The target was interleukin-5.

Target sequence: GIATGNPVSRLVTETLSLITAHRTLLIGNGTLRISIPDPQNHPLCIEEIFQGIETLKNQTAEENVVEKIFQNLSSLKGYITAKEKQCGGERRRVEQFLDYLEEFLRTINIEWNTEWTVES

Starting antibody Fv, numbered sequentially along each chain: VH: QVQLVQSGAEVKKPGSSVKVSCKASGYTFTDYGINWVRQAPGQGLEYLGIIVPIFGMRNYNEKFKGRVTITADKSTSTAYMELSSLRSEDTAVYYCARGPILLLLAGDDDDVWGQGTMVTVSS VL: DVVMTQSPLSLPVTLGQPASISCRSSQSLVLPFGNNLLYWFQQRPGQSPRRLIYQASNRDSGVPDRFSGSGSGTDFTLKISRVEAEDVGVYYCMQSLQVPWTFGQGTKLEIK

Folding the sequences together gives this model.
Amino acid sequence: GIATGNPVSRLVTETLSLITAHRTLLIGNGTLRISIPDPQNHPLCIEEIFQGIETLKNQTAEENVVEKIFQNLSSLKGYITAKEKQCGGERRRVEQFLDYLEEFLRTINIEWNTEWTVES
Amino acid sequence: QVQLVQSGAEVKKPGSSVKVSCKASGYTFTDYGINWVRQAPGQGLEYLGIIVPIFGMRNYNEKFKGRVTITADKSTSTAYMELSSLRSEDTAVYYCARGPILLLLAGDDDDVWGQGTMVTVSS
Amino acid sequence: DVVMTQSPLSLPVTLGQPASISCRSSQSLVLPFGNNLLYWFQQRPGQSPRRLIYQASNRDSGVPDRFSGSGSGTDFTLKISRVEAEDVGVYYCMQSLQVPWTFGQGTKLEIK
């Protein structure tokens, strides 16, 4: 299971729950296209994820949910020292962007699914 | 300029404990994890565990459960590894090594190793 | 524990010739995005280890381009296109999918 007191796992789990709970509304009528980072560059392409969320924020009635997702991703980025590289990617439907974001978040959880000990 | 400097060699008797220090400099200590790895003479590398100082989080190799304690002092940018109930087979060079907090987001300059600390356990 | 098996364990090579080291894991190391949690380390005589390759195929800063990593899943290879005198040492693969992170037995590269 996921360790208690793990702020990375809590941010990821909360964000996944928000996406799942609001998926249909986030997709909307399906006409919006968002750039999806090349999967081979995902560890260094977090800025394209942020750009995609900002695009979605401007196009959806669920601004509070998208803002919360953005805030959670910003908090997650704050725990990262990874260097950013130029990313590219094809423009895809919102559904595909959300699939990418969910997979990115799940991959982080795989890394942090081991047993951890926290000092009080 | 990024550097991990470990404490000096130690000679210990069976049943005693050893505490090896690893002082970090040249970077923000809380931005990375500190791993501990050992190497017995003429042998390969064996992982002991990790501390993530920003969260105070630790994970240990179960082989050493109950004998290894890894700690960090953020105010001195120093990590420590203590191994208790020493046996002759614990004779090894002990290394600390810097690594990323999230391996998914590893970068090309994360890896930094200390010089190693020889711990000899003999009667 | 994930078992990492290297071959060969001893690799005598003529200066200037290519070298290839194999590493096999007991479990798949691939993540959903295709990343493999597989690393290669070099330990020169009398020195601390250093990382050469992270996530199977990415070179660390300052590692010469004659070093390359490849493979996915359970089978991985480190190649040196033209061996130089400073390449003498022991090479280890390591997985970071599960704690404890585990190393292969090492491959000792020597100039014959």

All structures and binding effects here were predicted by computation, and none was measured.

## Trial 1: heavy 52 and 54

The heavy chain took two swaps, V to A at position 52 and I to K at position 54, both in CDR-H2. V52 had rested against target W116, while I54 had no steady partner. Predicted binding was stronger, and this became the best design so far. Heavy K54 hydrogen-bonded to the backbone of target G78, whereas heavy A52 scarcely reached target W116. The new bond may have outweighed the lost packing.

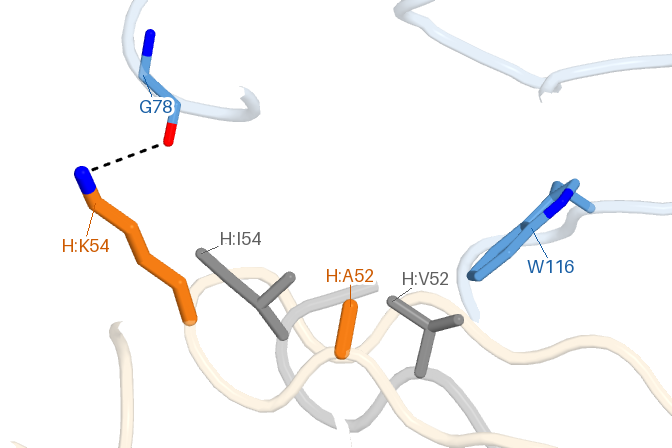
Heavy V to A at 52 and I to K at 54, with old side chains gray, new ones orange, and target G78 and W116 blue. Throughout, dashed lines are the polar contacts of just the one model drawn; only those that persist from model to model count as bonds in the text.

## Trial 2: heavy 54, 58 and 102

Next came heavy K to I at position 54, R to A at 58 and, in CDR-H3, L to I at 102. K54 had bonded to target G78, R58 had held target T117 by its backbone and E119 by a salt bridge, and L102 had touched target I80, E111 and W112. Computed binding went up, and all three were kept.

Heavy I54 now lay against target Y79, and heavy I102 against target Y79 and I108. Heavy A58 lost the salt bridge but retained the backbone bond. A better hydrophobic fit seemed plausible, though no swap could be credited alone.

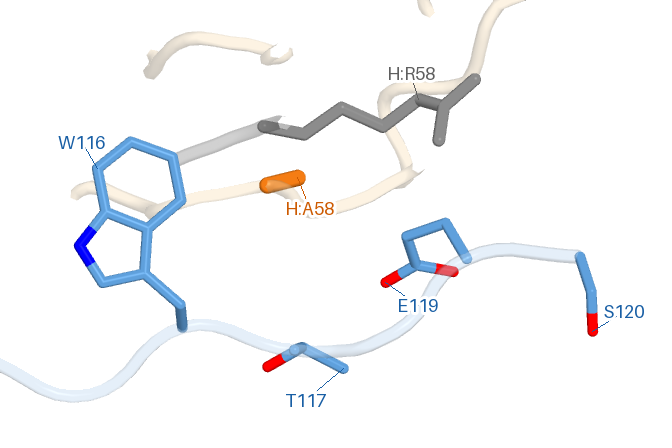
Heavy R to A at 58, beside target W116, T117, E119 and S120.

## Trial 3: heavy 57

A single swap, M to R at heavy position 57, replaced a CDR-H2 side chain nestled among target N6, W116 and V118. It was predicted to be severely damaging and was dropped. The complex could not be modelled with confidence, so there were no new contacts to read. This largely nonpolar niche probably suited methionine much better than a charge that needs water.

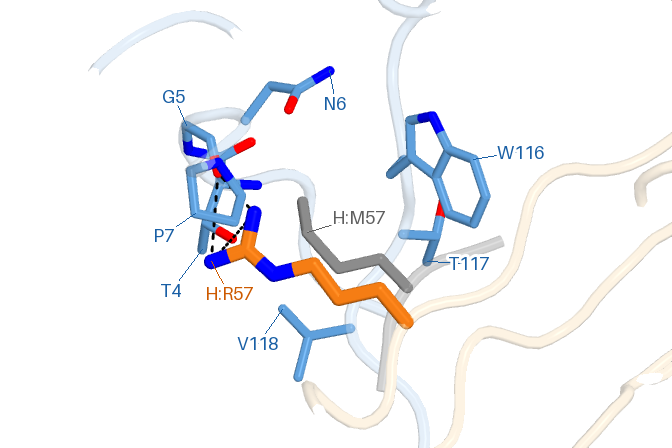
Heavy M to R at 57, with target N6, W116 and V118.

## Trial 4: heavy 56, 101 and 110

The heavy swaps were G to M at position 56 in CDR-H2, with I to K at 101 and D to L at 110 in CDR-H3. G56 had paired with the backbone of target E119, I101 had leaned on and hydrogen-bonded to target W112, and D110 had bonded to target T81. Predicted binding was far weaker than for the best design so far, which stood.

Heavy M56 kept its backbone bond and reached target S120. Heavy K101 left target W112 for T81, and heavy L110 had no steady contact. Losing hydrophobic cover on the tryptophan was one likely cost.

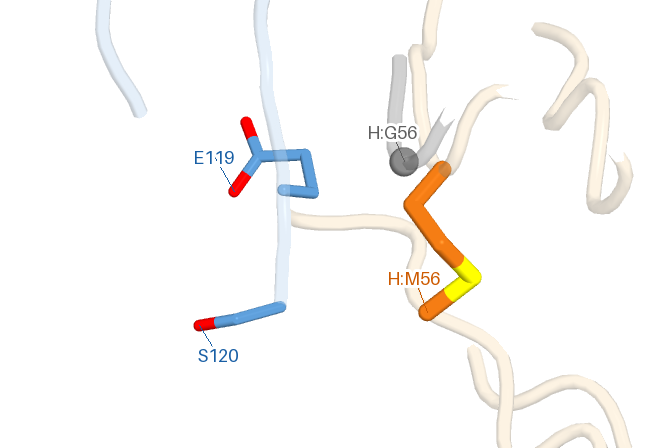
Heavy G to M at 56, near target E119 and S120.

## Trial 5: heavy 107

G to Y at heavy position 107 put a ring where CDR-H3 had only grazed target A82. The swap was predicted to be tolerated, with no clear gain, and was not kept. The tyrosine lay against target H42, L44 and A82 and hydrogen-bonded to H42, but heavy L103 lost its backbone bond to target E111. Gains and losses may have cancelled.

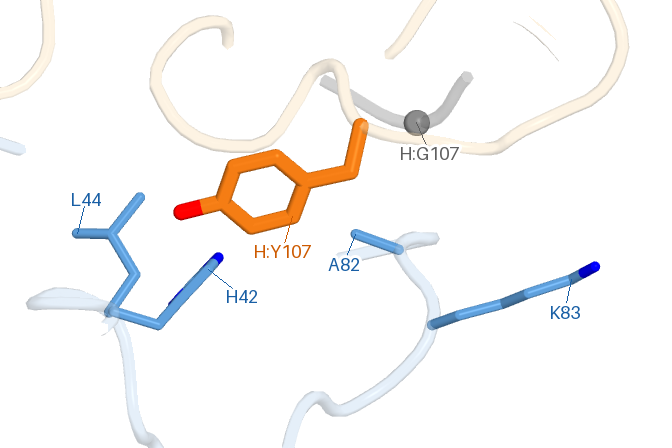
Heavy G to Y at 107, with target H42, L44, A82 and K83.

## Trial 6: heavy 58 and 102

This trial paired heavy A to D at position 58 with I to N at 102. A58 had bonded to the backbone of target T117, and I102 had contacted target Y79 and I108. Computed binding went down sharply, and both were discarded.

The antibody shifted on the target, and heavy D58 lost the backbone bond, although heavy N102 found hydrogen bonds to target T81 and E111. An acid near target E119, a polar group in a hydrophobic spot, or both could have been responsible.

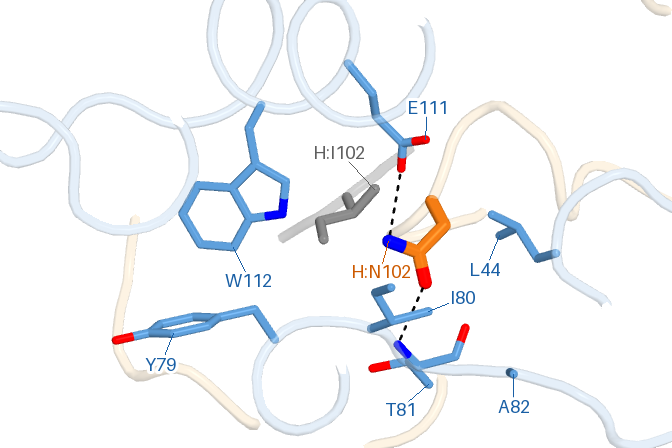
Heavy I to N at 102, among target L44, Y79, T81 and E111.

## Trial 7: heavy 52, 54 and 57

Heavy CDR-H2 received A to Y at position 52, I to M at 54 and M to T at 57. A52 had touched target W112, I54 target Y79, and M57 target N6, W116 and V118. The result was expected to be a much weaker binder and was set aside.

Heavy Y52 reached both target tryptophans, but heavy M54 only brushed target Y79, and heavy T57 exchanged target N6 and W116 for T117. Heavy I50 also lost target W116. The bulky ring may have crowded its neighbours, while threonine was perhaps too short to replace methionine.

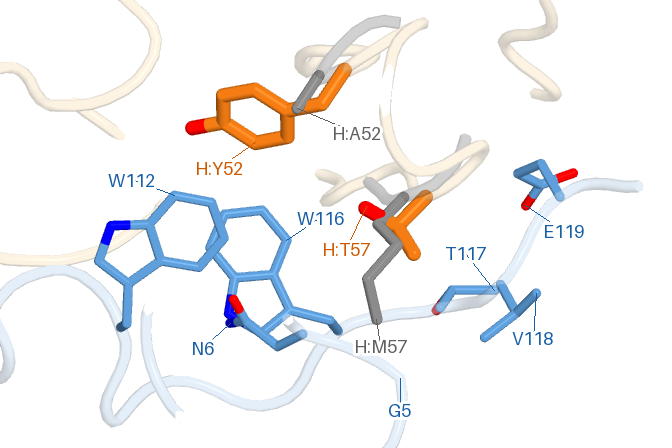
Heavy M to T at 57 and A to Y at 52, with target N6, W112, W116, T117 and V118.

## Trial 8: heavy 101

I to V at heavy position 101 trimmed a side chain lying on target W112. Predicted binding was essentially unchanged, and isoleucine stayed. Valine preserved both the packing and the backbone hydrogen bond to that tryptophan, suggesting that either branched hydrophobe could serve.

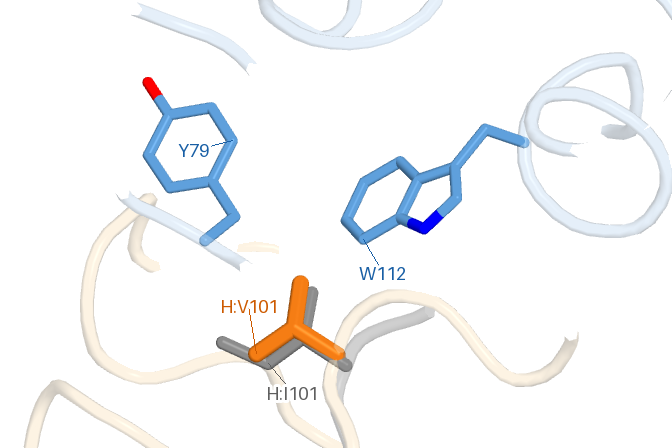
Heavy I to V at 101, beside target Y79 and W112.

## Trial 9: light 99

In CDR-L3, V to K at light position 99 replaced a residue that just skimmed target T114. The swap was predicted to be slightly advantageous and was carried forward. The lysine made only glancing contact with target E111 and T114. Elsewhere, heavy K65 gained a salt bridge to target E115, and heavy D110 lost its bond to target T81. Positive charge may have suited this acidic stretch, though light K99 formed no salt bridge itself.

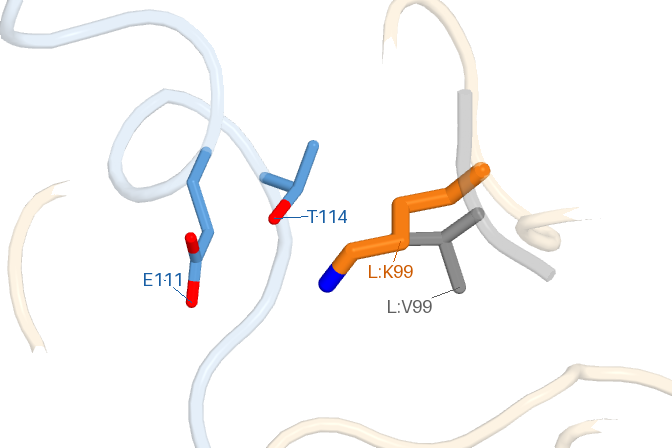
Light V to K at 99, near target E111 and T114.

## Trial 10: heavy 52

A to V at heavy position 52 restored the starting residue where alanine had been touching target W112. This gave a better predicted binder, now the best design so far. Valine spanned target W112 and W116, and heavy I101 gained contact with target Y79. A modest branched side chain apparently filled the space well, hinting that the first trial's gain had come despite the alanine.

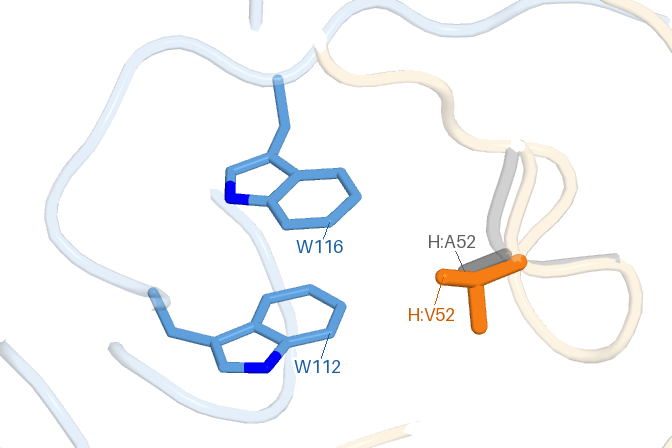
Heavy A to V at 52, with target W112 and W116.

## Trial 11: heavy 102 and 108, light 33

Heavy I to N at position 102 and D to Y at 108 accompanied light F to Y at 33, in CDR-L1. Heavy I102 had touched target I108, heavy D108 had no steady partner, and light F33 had sat against target Y100, E103 and F104. Predicted binding was much weaker, so none was kept.

Heavy N102 stayed on target I108 and bonded to its backbone, heavy Y108 met target L44, A82 and K83, and light Y33 traded target F104 for P39. These contacts did not readily explain the drop, but asparagine at heavy 102 had now featured in two large losses, perhaps because burying an amide is costly.

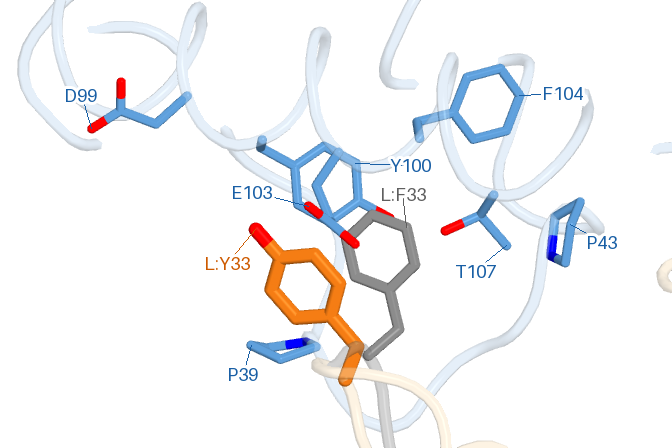
Light F to Y at 33, among target P39, Y100, E103 and F104.

## Trial 12: heavy 103 and 104

Heavy CDR-H3 took L to N at position 103 and L to Q at 104. The backbone of L103 had bonded to target E111, and L104 had covered target T107 and I108. Computed binding went down, and the leucines stayed. Those contacts survived, and heavy Q104 added a bond to the backbone of target T107, but heavy L105 lost target L44. The amides probably repaid too little of the cost of shedding water.

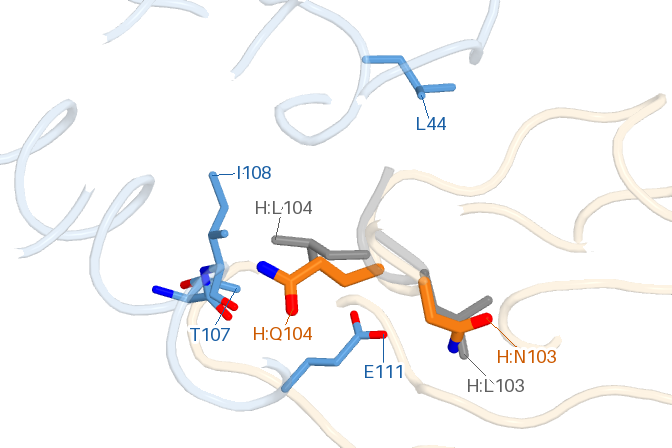
Heavy L to N at 103 and L to Q at 104, with target L44, T107, I108 and E111.

## Trial 13: heavy 58 and 105

The swaps were heavy A to R at position 58 and L to V at 105. A58 had paired with the backbone of target T117, while L105 had reached target L44, I80 and F104. This was a poorer predicted binder than the best design so far and was dropped.

Heavy R58 regained its salt bridge to target E119, but heavy G56 and Y60 lost their hydrogen bonds to that residue. Heavy V105 reached only target I80. Either the shorter hydrophobe or the rearranged bonds could have accounted for the loss.

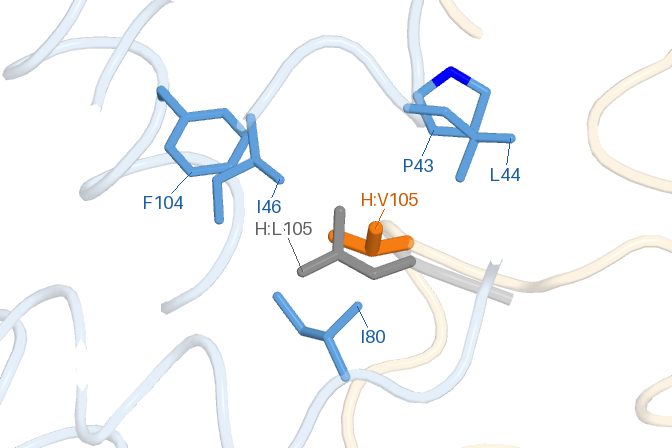
Heavy L to V at 105, near target P43, L44, I80 and F104.

## Trial 14: light 99

K to A at light position 99 removed a side chain loosely bordering target E111, T114 and W116. The swap was predicted to be damaging, and lysine remained. Alanine made no steady contact, light W101 lost target E111, and heavy I101 no longer lay against target W112. Lysine's advantage over alanine, and its slight edge over valine, may have reflected its reach or its charge.

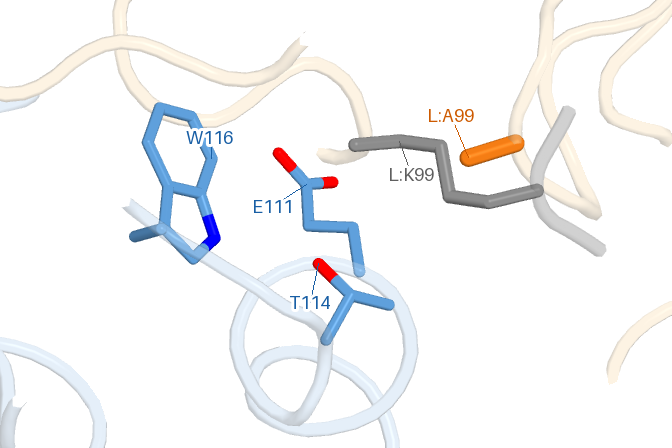
Light K to A at 99, with target E111, T114 and W116.

## What the predictions favored

The best design overall came from trial 10 and was expected to be a far stronger binder than the start. It carried heavy R to A at 58, heavy L to I at 102 and light V to K at 99.

Final sequence: VH: QVQLVQSGAEVKKPGSSVKVSCKASGYTFTDYGINWVRQAPGQGLEYLGIIVPIFGMANYNEKFKGRVTITADKSTSTAYMELSSLRSEDTAVYYCARGPIILLLAGDDDDVWGQGTMVTVSS VL: DVVMTQSPLSLPVTLGQPASISCRSSQSLVLPFGNNLLYWFQQRPGQSPRRLIYQASNRDSGVPDRFSGSGSGTDFTLKISRVEAEDVGVYYCMQSLQKPWTFGQGTKLEIK

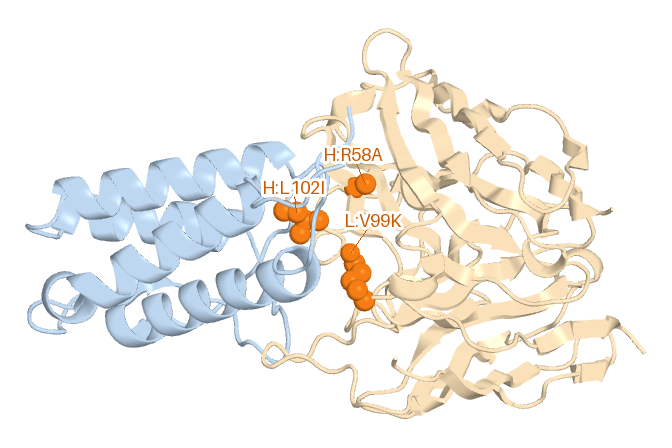
The final complex, with the target pale blue, the binder pale orange and side chains that differ from the start as orange spheres.

The predictions favored hydrophobic side chains of the proper size, anchored by backbone hydrogen bonds. In heavy CDR-H2, that meant V52, I54, F55 and M57 across target Y79, W112 and W116, with heavy G56 and A58 pairing with the target backbone at E119 and T117. In heavy CDR-H3, it meant isoleucine or valine at 101 against target W112, then I102, L104 and L105 over the patch formed by target L44, I80, F104, T107 and I108. The light chain supplied an aromatic F33 against target Y100 and F104, and did best with lysine at 99 near target E111.

The clearest things to avoid, each tested alone, were arginine at heavy 57 and alanine at light 99 or heavy 52. Combined swaps also argued, less directly, against polar or charged residues at heavy 101 to 104, an acid at heavy 58, a bulky ring at heavy 52 and shorter side chains at heavy 57 and 105. An added hydrogen bond or salt bridge often failed to improve predicted binding when hydrophobic packing was lost alongside it.